# An antibody interface on a MmcQ/YjbR family DNA-binding protein

A loop tyrosine is the only aromatic residue in this site on the target, a MmcQ/YjbR family DNA-binding protein. The rest of the site mixes acidic, basic and aliphatic side chains. The binder is an antibody Fv with a heavy chain (HC) and a light chain (LC).

Target sequence: MSYEQVISKIVREEGVEHSTMMSTPCIRYKGQFMSMMFDRENALIIKVSADRVNELIAQGRGLEFNFTKKRFKEWVLIPLDYEADYESYIYEALEYAKTKA

Starting design: VH: QVQLVQSGAEVKKPGSSVKVSCKASGGEFRKGLFSWVRQAPGQGLEYLGWINPYFNLAKYNEKFKGRVTITADKSTSTAYMELSSLRSEDTAVYYCARRIAETKETGKEEFYWGQGTMVTVSS VL: DVVMTQSPLSLPVTLGQPASISCRSSQSLLDSKGNNMLYWFQQRPGQSPRRLIYKASNRDSGVPDRFSGSGSGTDFTLKISRVEAEDVGVYYCMQLITEEWTFGQGTKLEIK

Structure prediction before any mutation:
């Protein structure tokens, strides 16, 4: 499913809402950042644990987010090639956000 | 069908550089990772690094820091590995490999090897 | 750094007899989804490597059922139930739990 298709579905989950991150549309769970599209790289950003980020990178499924002076250890970029799996990745971000709330 | 075709054998002098190409056909070039591995005569496999052509970003084995450069050209569907400051111990067959992670749609991880490129470094 | 250790490094086998190759890692290869990120490759003389087993126990397409992989965490085994002449070559384990690929030293299988 595309990002837009997934967010139209997942915002019906309790606590999930449309929001912004640095003036870019995103979704949050009870204020916790979950996911957004990163247009510069045409890729999905999800927030998951640092260990899960490293697994995804090692498996060839993603790239570290390192587009600022500081690496975001809990953010991973997922190529559009994995759009079929975006729903699964965004629900991983929801489960991680729940552990922070 | 995915195929990886590498450039031909090279004979080099110590201190020079070599650039090996790996042309991909079949499938979309941006998918997956291209990795480089070498094998000295009678020896095991040694990893050099990889490139993600989607992000145009490469990572390297620390052992080769500063000597290896991995690039990709989307317009020709070709990955490259360049090794500089060649030494006799760099004599090896150089392989490219391509790994495409499974998706929900494919259900299958793909892994392909090129035919290898012999690089001989001698005085 | 993940260190991969194979044994034996040389494996002479009589045709039709079983063969077993061990691979041990310095750290667990189990990911957060329960997959063992351990792979087995075969390299026949003069050829490129070929994947046999992915994620510890899954045979790749076209791999004969006499090949099997087992193990979890740090200890893994490749077994050939009945060695055939075409099985001559070098066998490598490889880990993918980290970004850097790490291979075992290789096990050279020969017919006695």
């Amino acid at each position: 499913m595309s990002y837009e298709q997934v967010i139209s579905k997942i915002v019906r989950e309790e606590g999930v809402e449309h929001s912004t991150m640095m003036s870019t549309p995103c979704i949050r769970y009870k204020g916790q950042f979950m996911s957004m599209m990163f247009d510069r790289e045409n890729a999905l950003i999800i927030k998951v644990s640092a260990d899960r980020v490293n697994e995804l990178i090692a498996q060839g499924r993603g790239l570290e987010f390192n587009f600022t002076k500081k690496r975001f250890k809990e953010w991973v970029l997922i190529p559009l090639d994995y759009e079929a799996d975006y729903e699964s990745y965004i629900y991983e971000a929801l489960e991680y956000a729940k552990t922070k709330a | 069908q995915v195929q990886l075709v590498q450039s031909g054998a090279e004979v080099k002098k110590p201190g020079s550089s070599v650039k090996v190409s790996c042309k991909a056909s079949g499938g979309e070039f941006r998918k997956g990772l291209f990795s480089w591995v070498r094998q000295a005569p009678g020896q095991g496999l040694e990893y050099l690094g990889w490139i993600n052509p989607y992000f145009n970003l490469a990572k390297y084995n620390e052992k080769f820091k500063g000597r290896v450069t991995i690039t990709a050209d989307k317009s020709t569907s070709t990955a490259y590995m360049e090794l500089s400051s060649l030494r006799s111990e760099d004599t090896a067959v150089y392989y490219c490999a391509r790994r495409i992670a499974e998706t929900k749609e494919t259900g299958k991880e793909e892994f392909y090897w090129g035919q290898g490129t012999m690089v001989t470094v001698s005085s | 750094d993940v260190v991969m250790t194979q044994s034996p490094l040389s494996l002479p086998v009589t045709l039709g007899q079983p063969a077993s190759i061990s691979c041990r890692s310095s750290q667990s290869l189990l990911d957060s989804k329960g997959n063992n990120m351990l792979y087995w490759f075969q390299q026949r003389p003069g050829q490129s490597p070929r994947r046999l087993i992915y994620k510890a126990s899954n045979r790749d397409s076209g791999v004969p059922d006499r090949f099997s992989g087992s193990g979890s965490g740090t200890d893994f085994t490749l077994k050939i139930s009945r060695v055939e002449a075409e099985d001559v070559g070098v066998y490598y384990c490889m880990q993918l739990i980290t970004e850097e690929w790490t291979f075992g030293q290789g096990t050279k299988l020969e017919i006695k």

Numbering is sequential along each chain, and residues without an HC or LC label belong to the target. The tyrosine, Y82, faces CDR-H3, while CDR-H2 covers a patch around L63 and P79, and CDR-L1 meets the helix bearing R52, E55 and Q59. All structures and outcomes come from computational assessment of the interface, not from experiment. Each variant is compared with the working design, the best one up to that point.

## The helix from R52 to Q59

The first variant combines LC S32N in CDR-L1 with LC E99S in CDR-L3, and it ranks far worse. In the starting design, LC S32 hydrogen-bonds to E55 through both backbone and side chain, and LC E99 rests against I57. The variant cannot be placed reliably on the target, so its contacts offer no explanation.

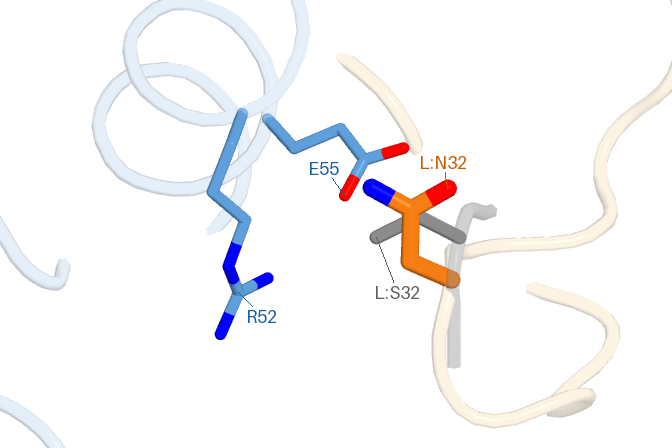
LC S32N near R52 and E55, overlaid on the earlier pose, with the old side chain gray, the new one orange and target residues blue. Each close-up shows one of several predicted models, with close polar atoms joined by dashes; a bond that most other predictions lack is treated as absent in the text.

With HC K59L in CDR-H2 and LC S32Y, the modelled interface deteriorates sharply. Leucine cannot keep the salt bridge between HC K59 and E64, and tyrosine is much bulkier than the serine beside E55. Either change could matter, but no dependable binding geometry emerges to show how.

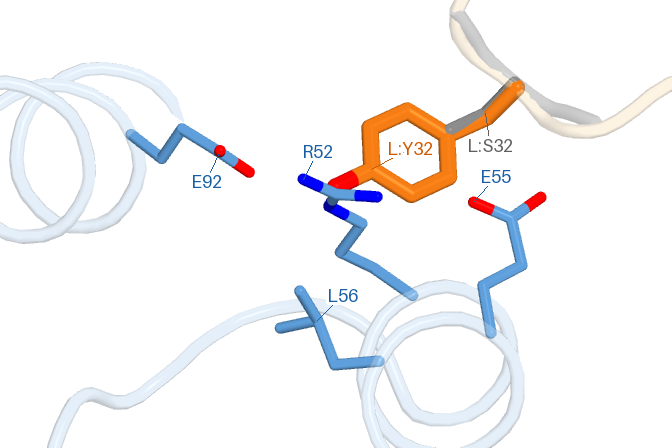
LC S32Y, superimposed on the earlier pose, with R52, E55, L56 and E92.

HC R99F, at the base of CDR-H3, is predicted to strengthen binding and enters the working design. The arginine lies against Q59 and hydrogen-bonds to its backbone, whereas phenylalanine keeps only the packing. Elsewhere, HC G32 gains a backbone hydrogen bond to Y82 and HC W50 meets I57. The ring may let the neighbouring loops settle more closely, repaying the lost bond.

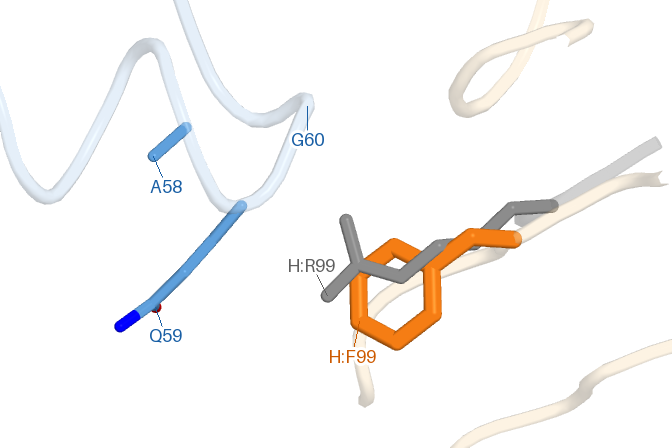
HC R99F beside A58, Q59 and G60.

Pairing HC F99L with LC S32G underperforms by a wide margin in silico. Leucine still touches Q59, and glycine retains only the backbone bond to E55. HC E105 loses A84, although LC D31 gains a salt bridge to R52. A smaller packing surface or a more flexible CDR-L1 could be responsible, but the two effects are not separated.

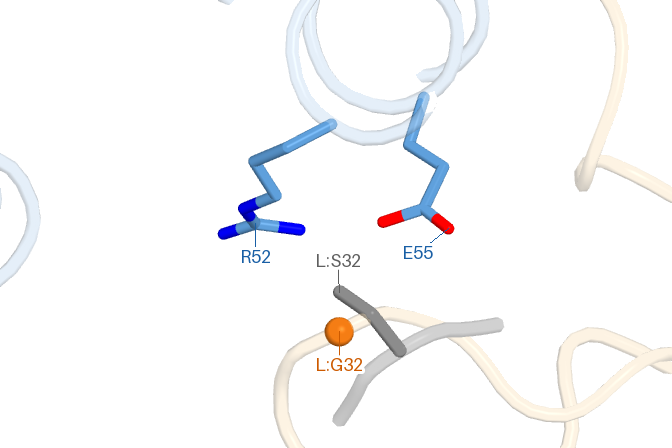
LC S32G with R52 and E55.

## Around D81 and Y82

HC T103S in CDR-H3 leaves the ranking essentially unchanged and is not kept. Serine contacts Y82 as threonine does, suggesting that the methyl group adds little. The bond from HC G32 to Y82 and the contact of HC E105 with A84 disappear at no evident cost.

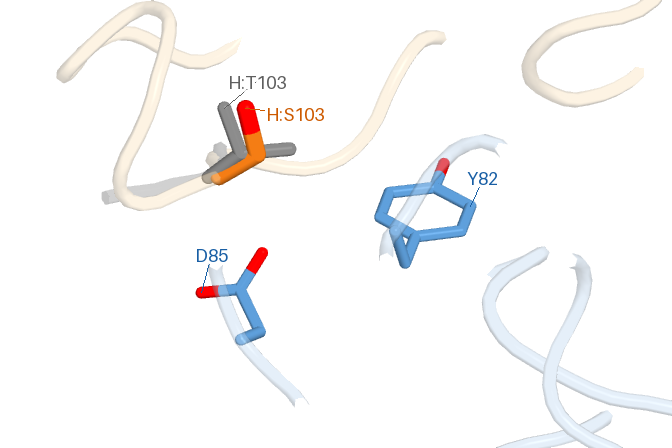
HC T103S next to Y82 and D85.

In CDR-H1, HC K31L is expected neither to help nor to hurt. Lysine lies against D81, while leucine reaches both D81 and Y82, and HC F55 picks up G62. A positive charge here seems dispensable despite the nearby aspartate, but the added packing brings no clear benefit, so lysine stays.

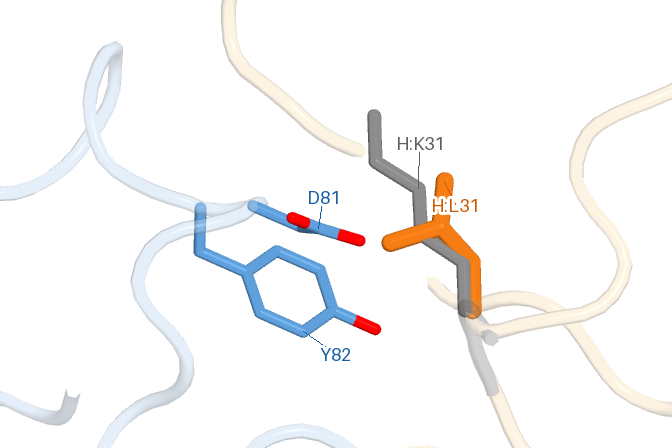
HC K31L alongside D81 and Y82.

The modelled interface improves with HC R30T in CDR-H1 and HC A101P in CDR-H3, and both are carried forward. Threonine replaces the arginine's salt bridge to D81 with a hydrogen bond. Alanine touches only R61 in the working design, whereas proline spans R61 and Y82, and HC F55 gains G62. Proline may fill space while stiffening its loop, though the gain can be assigned only to the pair.

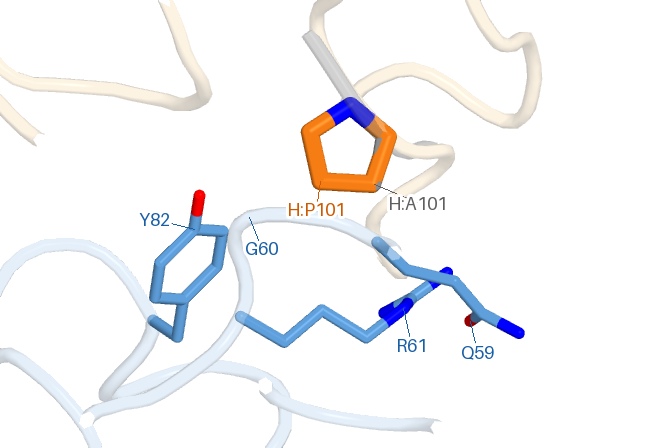
HC A101P among Q59, G60, R61 and Y82.

A variant carrying HC Y54W in CDR-H2 and HC E102K in CDR-H3 ranks worse. Tyrosine hydrogen-bonds to the backbones of N42 and L80; tryptophan bonds instead to the E41 backbone and lies along N42, P79, L80 and D81. The lysine preserves the backbone bond to R61 but brings a positive charge near that arginine. LC E99 also leaves A58 and approaches the like-charged E64, so several causes are plausible.

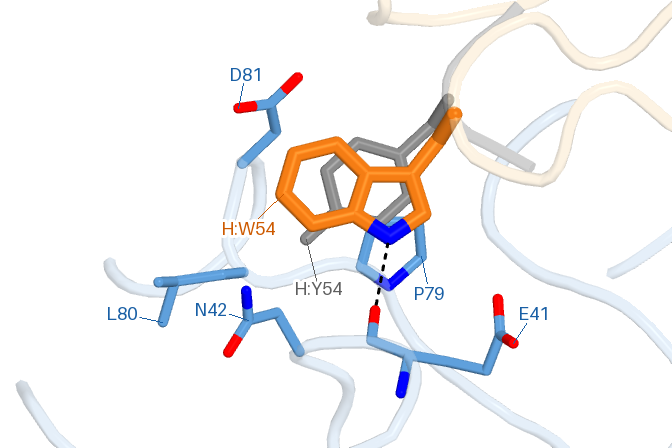
HC Y54W with E41, N42, P79, L80 and D81.

Together, HC K31R and HC E102P are predicted to weaken binding. HC K31 now contacts both D81 and Y82, and arginine keeps only D81. Proline maintains the backbone bond to R61. The lost Y82 contact, the removal of a negative charge or a restricted CDR-H3 backbone might each contribute.

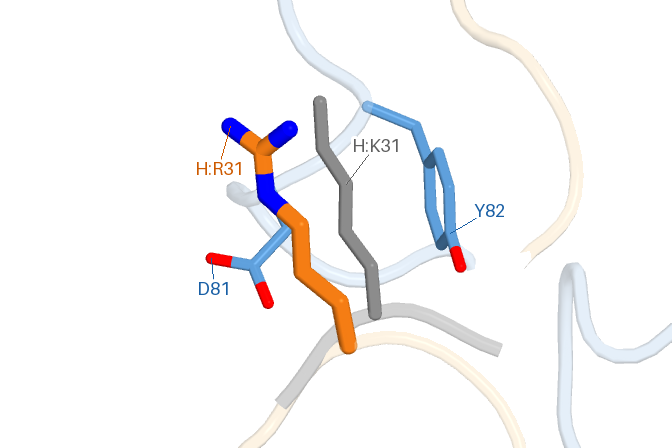
HC K31R near D81 and Y82.

HC G32E in CDR-H1, combined with HC Y54V, ranks far worse. Glycine bonds to Y82 through its backbone, a close approach that may leave little room for a side chain, and valine cannot reproduce the tyrosine's bonds to N42 and L80. These explanations remain conjecture because the variant has no trustworthy modelled pose.

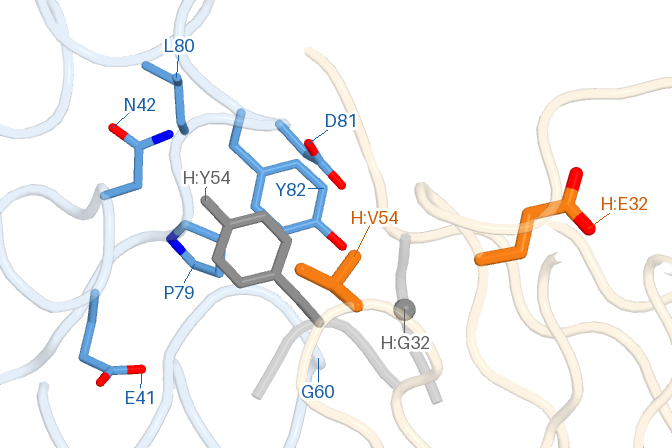
HC Y54V and HC G32E with target residues including N42, G60, L80 and Y82.

## From I57 and L63 to the P79 strand and its loop

Shortening a CDR-L3 side chain through LC E99D makes no appreciable difference in silico. Glutamate touches I57 and A58, while aspartate keeps the charge but reaches only A58. This contact with I57 therefore appears minor, and the working design retains glutamate.

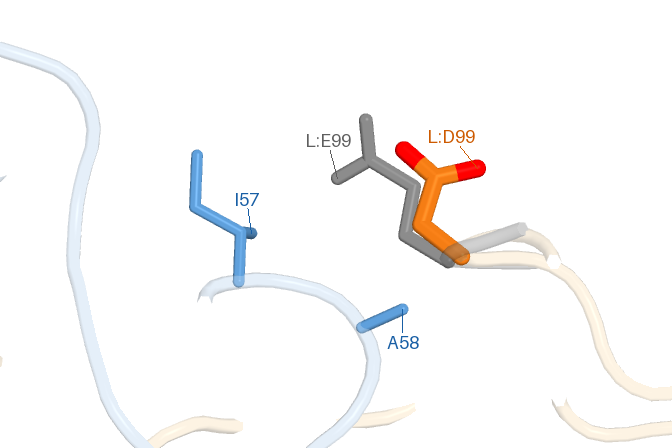
LC E99D beside I57 and A58.

HC Y54D ranks about level with the working design and is not adopted. Aspartate stays against P79 but gives up the bonds to the N42 and L80 backbones and sits near the like-charged D81. HC F55 also loses A43. The contacts do not explain this tolerance, which cautions against blaming the earlier paired results on the loss of tyrosine alone.

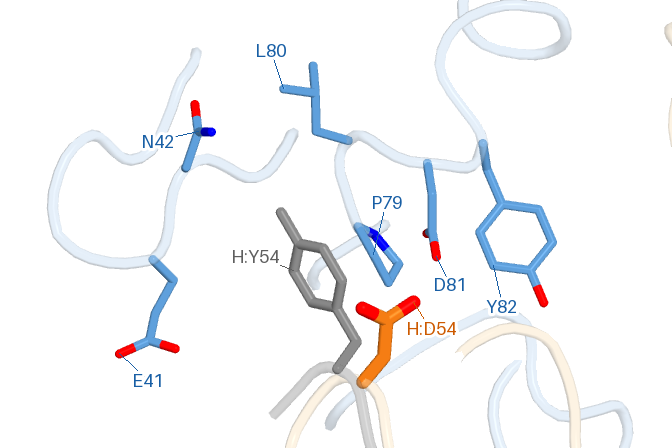
HC Y54D facing N42, P79, L80 and D81.

HC L57A in CDR-H2 and LC I97L in CDR-L3 jointly outperform the working design in silico and become part of it. Alanine nearly relinquishes the contact with L63. LC I97 only grazes A58, and its replacement is similarly marginal at E55 and A58. Meanwhile, HC L33 and LC L96 close against Q59 as LC D31 loses its hydrogen bond there. The benefit may thus be indirect, arising from a small repositioning around Q59.

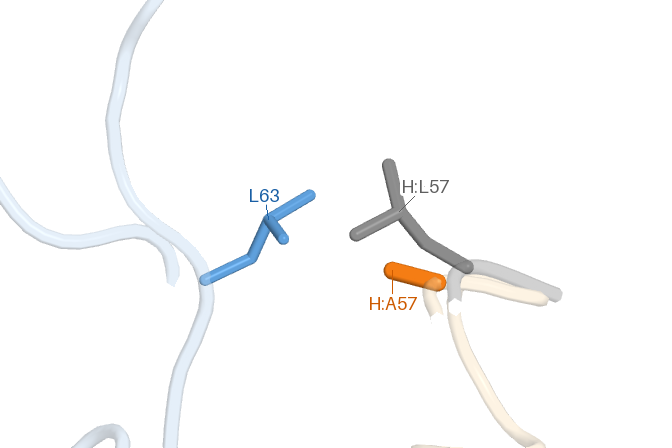
HC L57A opposite L63.

The modelled interface holds steady with HC T30S. Threonine hydrogen-bonds to D81, whereas serine scarcely reaches it, which suggests that this bond contributes little. Threonine remains in the working design.

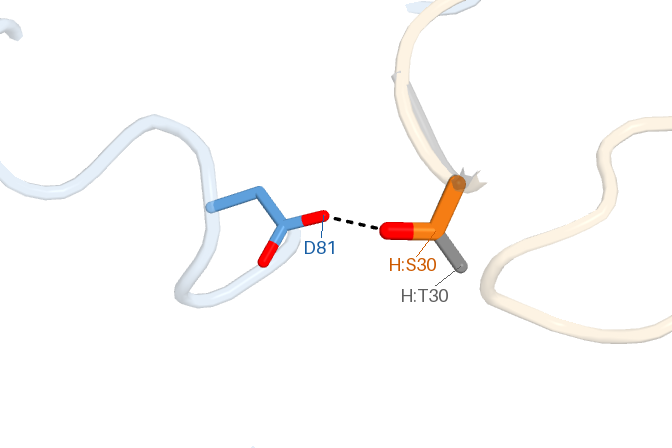
HC T30S next to D81.

## The R61 loop and its flanking surfaces

The combination of HC G32I and HC P101D is expected to hurt substantially. Isoleucine loses the glycine's backbone bond to Y82 and finds no stable contact. Aspartate forms a salt bridge with R61 but lacks the proline's contact with Y82, and both HC L33 and LC L96 withdraw from Q59. The new charge pair apparently cannot offset the looser fit.

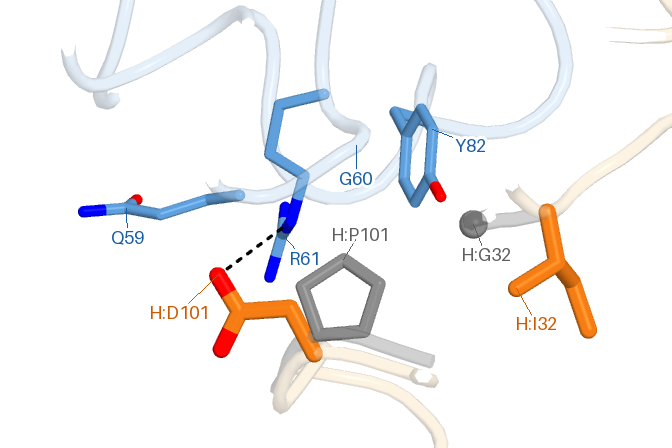
HC P101D and HC G32I with Q59, G60, R61 and Y82.

On its own, LC S32F is predicted to leave binding much the same, and serine is retained. Phenylalanine keeps the backbone bond to E55 and trades the side-chain bond for packing against R52, while LC D31 regains its bond to Q59. Neither small size nor a hydroxyl seems essential here, so the earlier losses involving this position may reflect the particular replacements or their partner mutations.

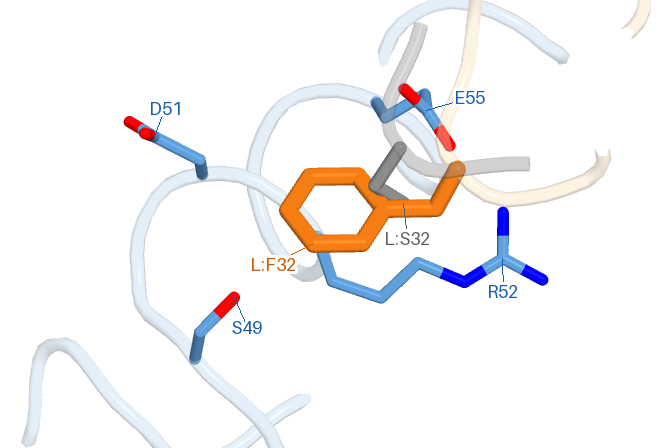
LC S32F near S49, D51, R52 and E55.

Introducing HC F55H in CDR-H2 with LC L96R in CDR-L3 makes the modelled interface deteriorate. Phenylalanine covers A43, G62, L63, L77 and P79, while the more polar histidine contacts only E41 and L63. Arginine hardly reaches Q59, where leucine packs, and HC L33 and LC M37 also lose that residue. Both mutations put polar groups in place of nonpolar packing, and either could account for the decline.

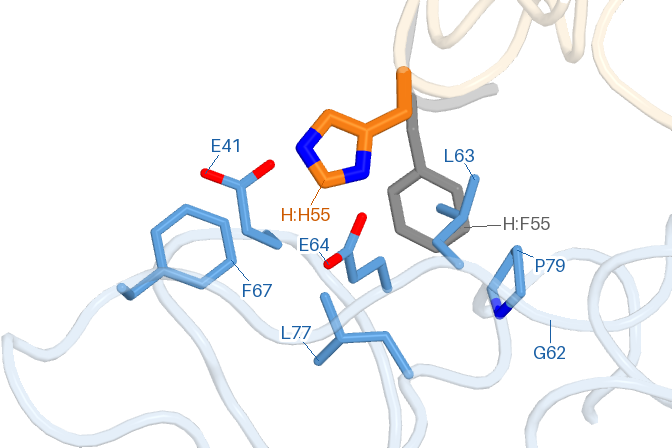
HC F55H with E41, G62, L63, L77 and P79.

HC F99N with HC P101E underperforms in silico. Asparagine makes little contact with Q59, and glutamate exchanges the proline's packing on R61 and Y82 for a salt bridge to R61. HC E102 also loses its backbone bond to that arginine. Shape may matter more than charge pairing here, although neither acidic replacement of HC P101 is tested alone.

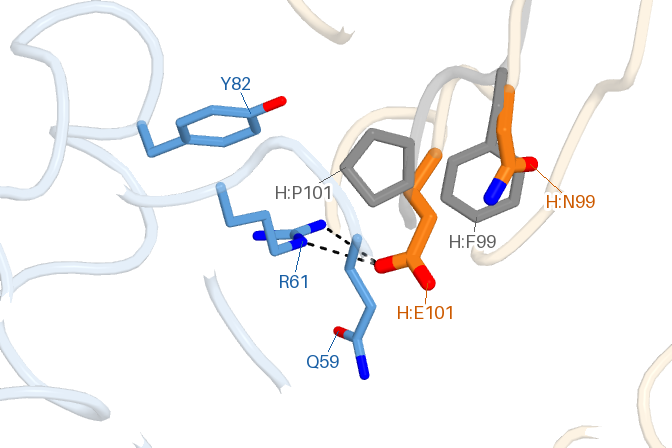
HC P101E and HC F99N beside Q59, R61 and Y82.

## The interface as a whole

The best design of the series carries HC R30T, HC L57A, HC R99F, HC A101P and LC I97L. It ranks far better than the start, and its interface is predicted with confidence.

Final design: VH: QVQLVQSGAEVKKPGSSVKVSCKASGGEFTKGLFSWVRQAPGQGLEYLGWINPYFNAAKYNEKFKGRVTITADKSTSTAYMELSSLRSEDTAVYYCARFIPETKETGKEEFYWGQGTMVTVSS VL: DVVMTQSPLSLPVTLGQPASISCRSSQSLLDSKGNNMLYWFQQRPGQSPRRLIYKASNRDSGVPDRFSGSGSGTDFTLKISRVEAEDVGVYYCMQLLTEEWTFGQGTKLEIK

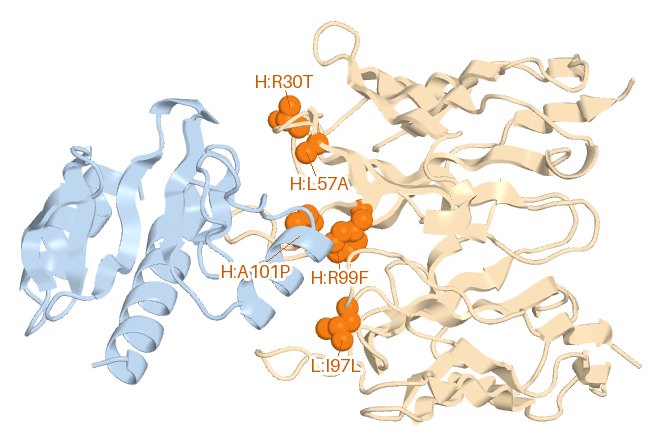
The final complex, with the target pale blue, the binder pale orange and side chains that differ from the start as orange spheres.

The predictions favor close nonpolar packing around Q59, R61 and Y82. Phenylalanine at HC 99 has the clearest support, as the only improvement made by a single mutation, and it surrounds Q59 together with HC L33, LC M37 and LC L96. Paired mutations give less direct support to proline at HC 101, glycine at HC 32 and a hydrophobic ring at HC 55 over L63, L77 and P79. Alanine at HC 57 and leucine at LC 97 are favored as a pair.

Polar contacts complete the modelled interface. HC K59 pairs with E64 and LC K33 with E92, while the backbones of HC E102, HC K104 and LC S32 bond to R61, D85 and E55, respectively. HC positions 30, 31, 54 and 103 and LC positions 32 and 99 each accept at least one substitution with little predicted effect.

The models disfavor combinations that add a side chain at HC 32, shrink HC F99, or put polar or charged groups at HC 55, HC 101 or LC 96. Against this target, they favor preserving the packing at Q59 and Y82 over exchanging it for a salt bridge to R61.